User: The target is a bacterial streptothricin hydrolase, and the binder is a 93-residue minibinder.

Target sequence: MSKTALLVVDVQEALVAQKPYNKEATLNNIGEMVKRCRDNNIEVIYVQHDGGKGDDLEVGSKGWQIHDRITPKDGEKIIDKKFNSSFKNTELKEYLNEKNIDTLILVGMQTEYCIDTTCKVAFEHGFKLIIPEGTNTTFDNEHMSGKAIYEYYNFKIWKNRFVRLEKIENVIELINTIKN

Starting binder: SRRRRILKALKKLRKRIKKVKDKKISKTHKEYMNYLIDIVKENVETNKLGYYFYQLERFFEYAKEQAEDPRPDDDVEDVADTLEEIKKIIKEN

Structure prediction before any mutation:
């Protein structure tokens, strides 16, 4: 039987402290996804980015820590990565296959970097993807606002091409009916 | 009890951190380690104990790397030994 997991990507103190677009609502939505998945025996897998020496996300630093609103429980898997793709040089693909997981609910940050890369690599590997609206975010840059980036990627790039994009209440209903 | 053993070892850990010279682990880093110890202490009986202890372990390694003088030191090794003691107690489940 194929299974679903929640993949929580790079929700780390240094990134959250920079006040990404719609921060509080996004954290609340991710927290709700974590809670609902746990309550329905859907595995929650965390991905934690190692930014390297001198970076705000250097392993062990305050900024590197997973945000305390979504603290992993004992026994939940944490994947360490050094690249945008959660799959590149990590055990993620092997772990998912070993657990017979073929469907990912994908949340986290940043929309146009680690989420986009992870999404497209997962799609190429044959994973089915569900993205709940309002569960990824990013920052303003010199070209686009974080809001514009969020809307462009979720609704113009990902929806119906790489992922099933759903409102949170619909994902909750899906979670309640998934048999893992 | 596992709880009492961890609390005792955390108390020992605080004492050993206090002995470490600032050039080996900065005062600011020692203060943050004590904050993380408080969090571990508050969570000794929760299902987040393992993760919070992992945070403390990783920060200790980071603090050693950031030290003004990172050369080996007996007081730093005592801190490491106590962290290992706590880790073993946590894993006994």

Where does the binder sit?

Model: Mainly through its third helix, it lies against the target's loops around E58 to S61, Q65, I66 and T71 to D74, along with helical K62 and W64 and strand residue I78. All structures and binding effects here are computed predictions, not experimental measurements.

User: How would Y to M at position 51 and Y to R at position 52 alter the binder's engagement?

Model: They greatly weaken predicted engagement. In the starting binder, Y51 of helix 3 rests against target I66, T71, P72 and I78 and hydrogen-bonds to the I66 backbone, while Y52 bonds to target T71. The variant has no reliable pose, so lost aromatic packing is only a plausible cause. The start remains the running best.

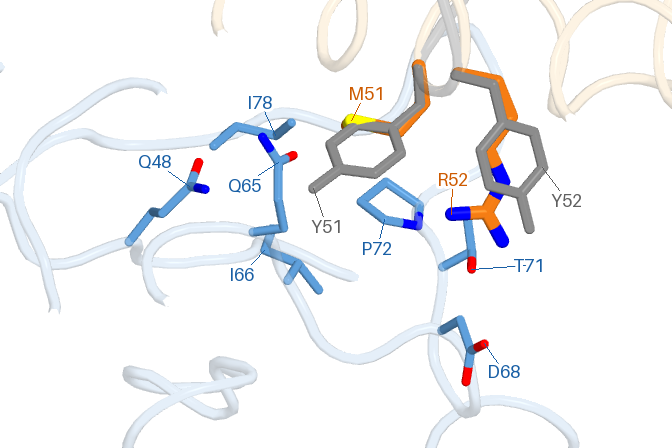
Y to M at position 51 and Y to R at position 52, overlaid on the earlier pose near target I66 and T71, with old side chains gray, new ones orange and target residues blue. The close-ups each come from a single predicted structure, whose polar contacts are dashed; the text goes by what most predictions agree on, which may be fewer bonds.

User: What do N to P at position 47 and Y to Q at position 54 do to affinity?

Model: They sharply reduce predicted affinity. The binder's loop residue N47 touches target K73 and pairs backbones with D74, while Y54 leans on target W64. Proline may distort that loop, but the variant cannot be placed confidently and neither change is isolated.

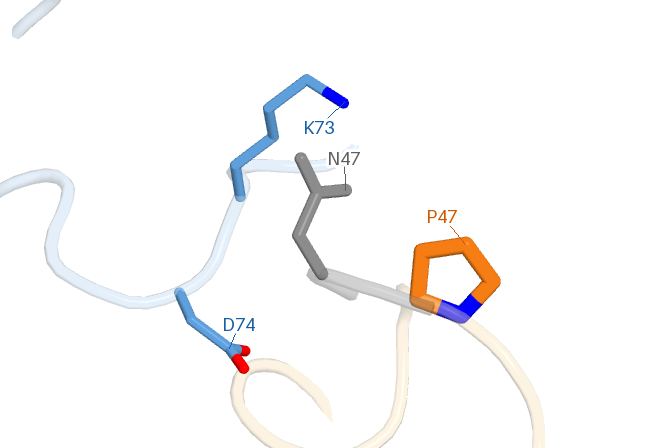
N to P at position 47, beside target K73 and D74.

User: Is binding preserved, improved or reduced following Y to R at position 32 and E to L at position 65?

Model: Reduced, in the prediction. Binder Y32, in helix 2, touches target K62, and binder E65 sits near the like-charged target E58. Leucine would remove that repulsion, while arginine might introduce another with K62. Without a dependable pose, this remains inference.

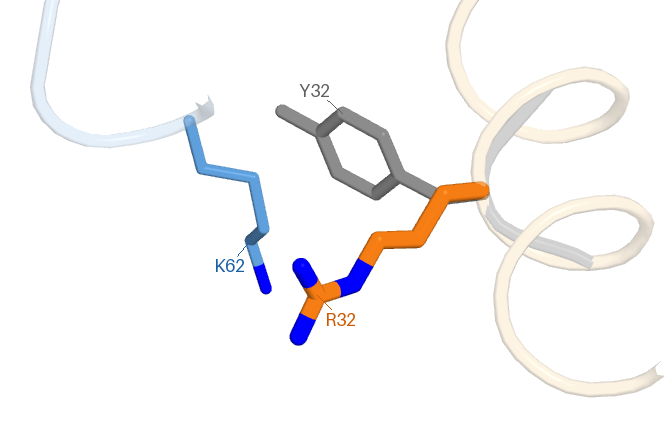
Y to R at position 32, overlaid on the earlier pose near target K62.

User: Which way does binding move with Q to E at position 55, F to E at position 59 and E to A at position 65?

Model: Steeply downward, as modelled. Binder Q55 hydrogen-bonds to target Q65, and F59 grazes target G60 and K62. The new carboxylates may be costly to shield from water, though no clear pose emerges to show it.

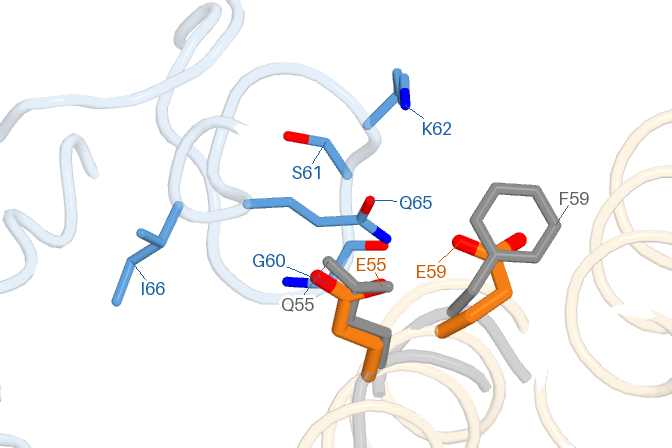
Q to E at position 55 and F to E at position 59, near target G60, K62 and Q65.

User: Are Y to I at position 52, Y to H at position 54 and F to W at position 59 favourable or unfavourable?

Model: Strongly unfavourable for predicted binding. These reshape the helix 3 surface facing target T71, W64 and G60. The variant's placement is uncertain, so the contacts cannot identify a cause.

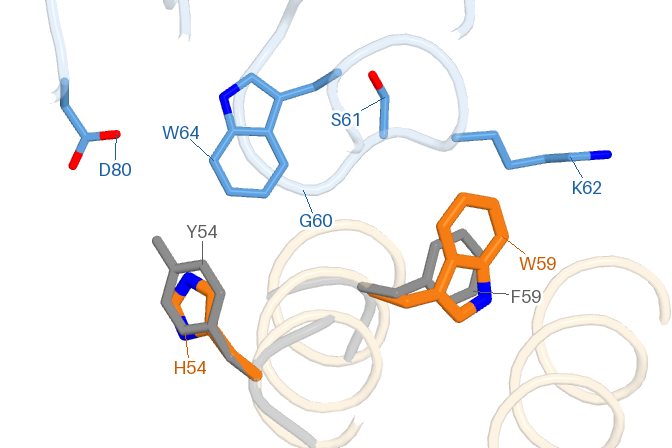
F to W at position 59 and Y to H at position 54, overlaid on the earlier pose near target G60 and W64.

User: How would Y to K at position 62 alter engagement?

Model: It greatly weakens modelled engagement. Binder Y62 lies across target E58, G60 and S61, and with lysine no convincing pose remains. A positive charge near E58 apparently cannot replace that fit. The start is still the running best.

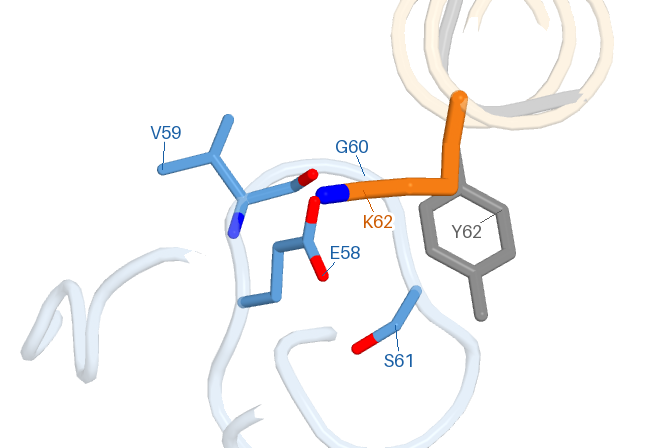
Y to K at position 62, overlaid on the earlier pose near target E58 to S61.

User: What does R to K at position 58 do to affinity?

Model: It raises predicted affinity, and this step becomes the running best. Both side chains are positive and lie against target W64, so the contacts do not explain the gain.

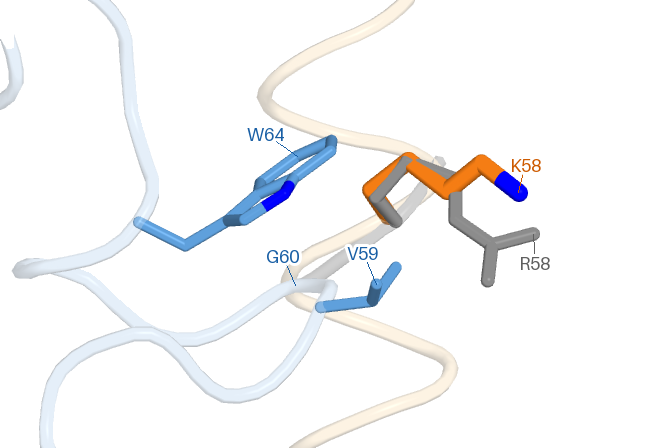
R to K at position 58, beside target V59, G60 and W64.

User: Is binding preserved, improved or reduced following Y to D at position 32, Y to Q at position 54 and F to T at position 59?

Model: Greatly improved, by prediction, and all three changes carry forward. The binder shifts: position 32 leaves target K62 and Q65 for G60, T59 also settles against G60, and position 54 gives up target W64 and only brushes I78.

Elsewhere, binder Y35 meets target K62, while Y51 and Q55 gain hydrogen bonds to target Q65 and Q48 respectively. Binder Y52 loses its bond to T71, and Y62 leaves G60 and S61. Removing bulky rings may allow better seating, but no single change can be credited. Q54 also appeared alongside P47, so context matters.

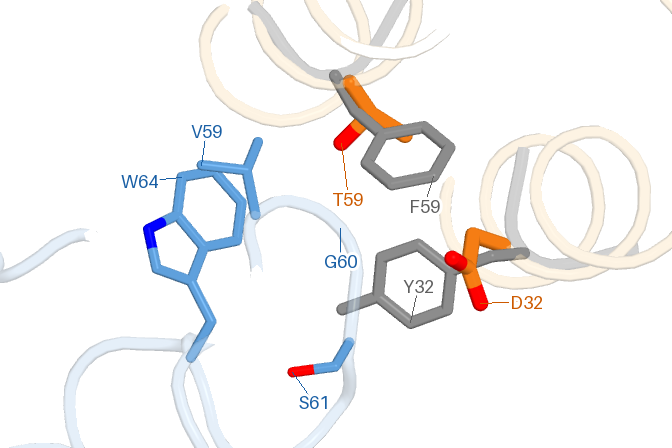
Y to D at position 32 and F to T at position 59 near target G60 and S61, with the old binder overlaid on the new pose.

User: Which way does binding move with K to A at position 48, Y to F at position 51 and Y to P at position 62?

Model: Far downward, as computed. Binder A48 only skims target T71, where lysine made firm contact. F51 keeps the ring's packing but loses the bonds to target Q65 and I66. P62 retains target V59 but loses the bonds to K53 and E58, and proline may also disturb helix 3.

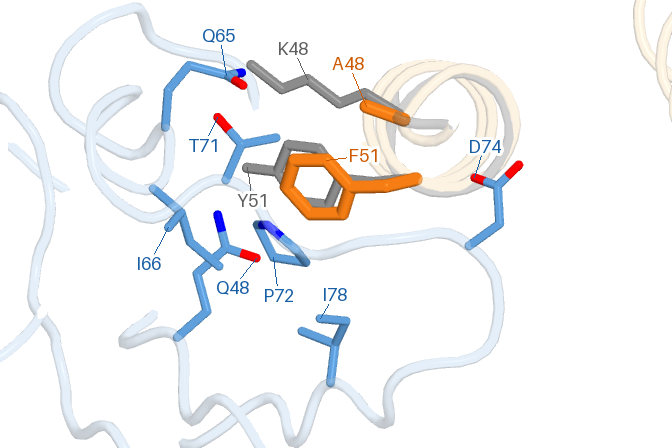
Y to F at position 51 and K to A at position 48, near target I66, T71 and P72.

User: Is Y to N at position 62 favourable or unfavourable?

Model: Neither; the prediction is about neutral, and the running best keeps tyrosine. Asparagine preserves the hydrogen bond to target E58 and bonds to the backbone of V59 instead of K53. Binder H29 and Q66 pick up target E58 and K53, while contacts with target Q65 are lost. These exchanges may balance.

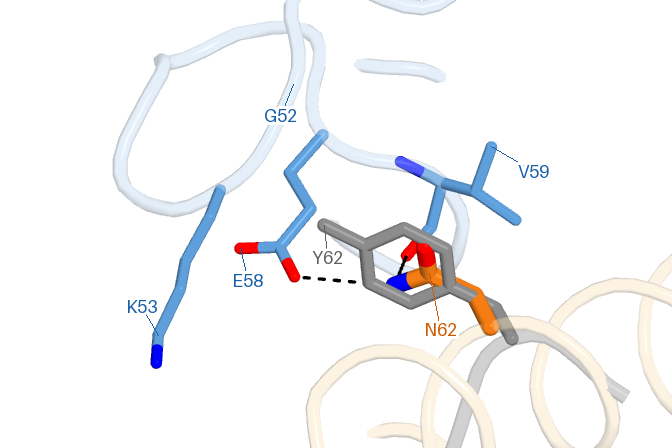
Y to N at position 62, beside target K53, E58 and V59.

User: How would Q to L at position 55 alter engagement?

Model: It leaves predicted engagement about unchanged and is not kept. Leucine still lies against target W64 and Q65, though the bond to target Q48 disappears, as does binder Y51's bond to Q65. Nonpolar packing may compensate.

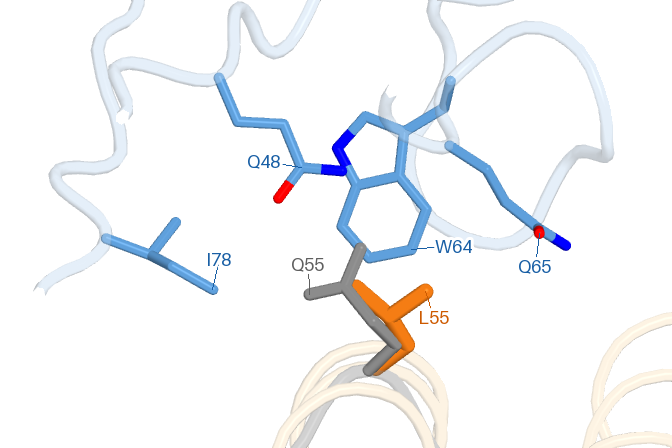
Q to L at position 55, near target Q48, W64 and Q65.

User: What do I to L at position 39 and K to H at position 48 do to affinity?

Model: They raise expected affinity, and both join the running best. Binder H48 keeps lysine's contact with target T71, adds K73 and hydrogen-bonds to the P72 backbone, although binder Q55 slips off target Q65. Position 39, in helix 2, makes no lasting target contact either way. Histidine seems the likelier contributor, but this step does not separate them.

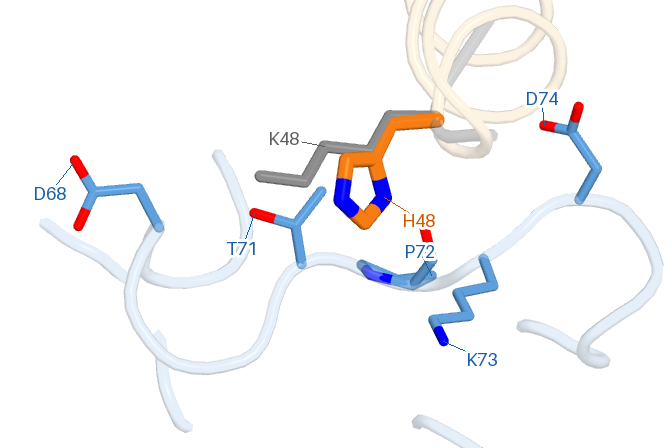
K to H at position 48, beside target T71, P72 and K73.

User: Is binding preserved, improved or reduced following G to K at position 50 and Y to N at position 52?

Model: Reduced, as modelled. Binder K50 keeps the backbone bond to target D74 and adds packing there, but N52 lets go of target T71, and Y51 loses its bonds to target Q65 and I66. The ring at position 52 may help steady its neighbour.

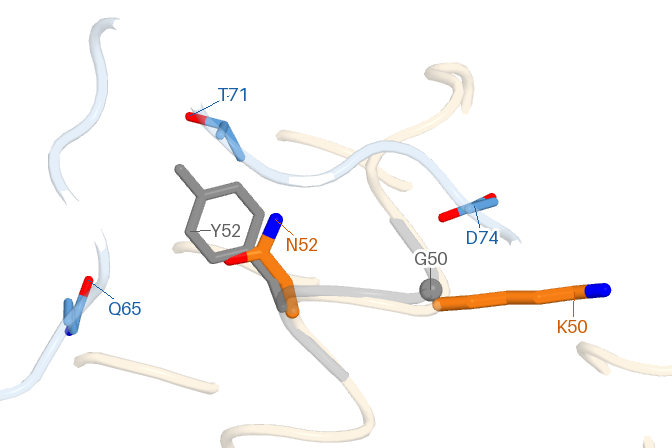
G to K at position 50 and Y to N at position 52, near target T71 and D74.

User: Which way does binding move with Y to T at position 35 and G to H at position 50?

Model: Neither way appreciably in the prediction, so the running best stands. Binder T35 loses tyrosine's contact with target K62, while H50 keeps the backbone bond and adds packing against target D74. The effects could cancel, or both could be small.

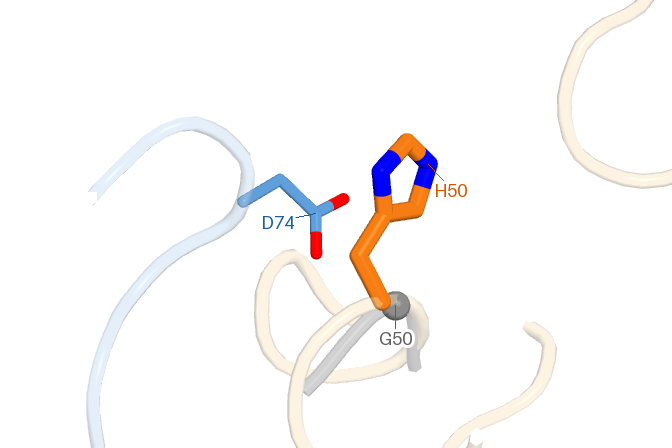
G to H at position 50, beside target D74.

User: Are D to V at position 32, L to F at position 49 and K to S at position 58 favourable or unfavourable?

Model: Strongly unfavourable for computed binding. Binder V32 still touches target G60, but F49 loses the backbone bond to target D74. In the running best, K58 lies against target W64 and forms a salt bridge with D80. Short, uncharged serine loses the bridge and hardly reaches W64, which probably contributes.

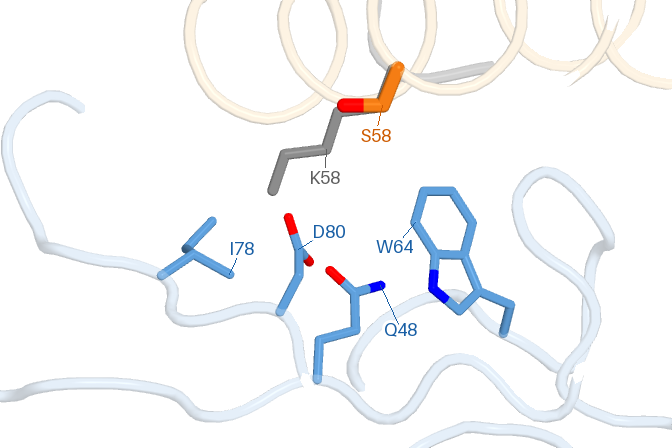
K to S at position 58, near target W64 and D80.

User: How would H to Q at position 48 and T to K at position 59 alter engagement?

Model: They weaken predicted engagement. Binder Q48 holds target T71 but loses K73 and the P72 backbone bond. Binder K59 keeps target G60 and adds a bond to the V59 backbone, apparently too little to compensate.

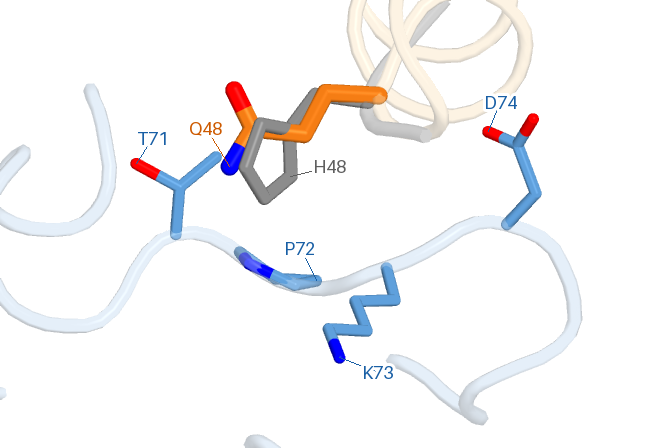
H to Q at position 48, beside target T71, P72 and K73.

User: Which design is best overall?

Model: The one carrying D32, L39, H48, Q54, K58 and T59. It is predicted to bind far better than the start, with a confidently modelled interface.

Its sequence: SRRRRILKALKKLRKRIKKVKDKKISKTHKEDMNYLIDLVKENVETNHLGYYFQQLEKTFEYAKEQAEDPRPDDDVEDVADTLEEIKKIIKEN

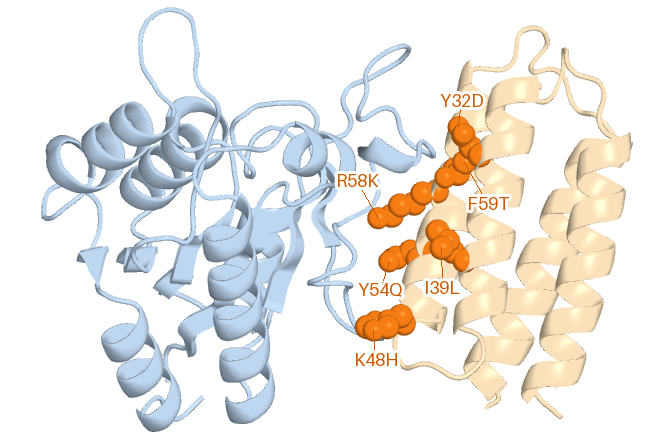
The final complex, with the target pale blue, the binder pale orange and side chains differing from the start as orange spheres.

User: What does this target want from a binder?

Model: The predictions favour a binder backbone that hydrogen-bonds to target D74 through positions 47 and 49 to 51, with histidine at 48 against the same loop. They favour tyrosines at 51 and 52, combining ring packing around target I66, T71, P72 and I78 with hydrogen bonds from Y51. Lysine at 58 suits target W64 and D80, and smaller polar residues at 32, 54 and 59 are favoured as a set.

Position 55 accepts glutamine or leucine, and position 62 tyrosine or asparagine, both bonding to target E58. Lysine at 62 is disfavoured, at least in the starting design. On the weaker evidence of combined changes, the predictions also argue against proline at 47 or 62, paired glutamates at 55 and 59, serine at 58, and replacing the tyrosines at 51 and 52.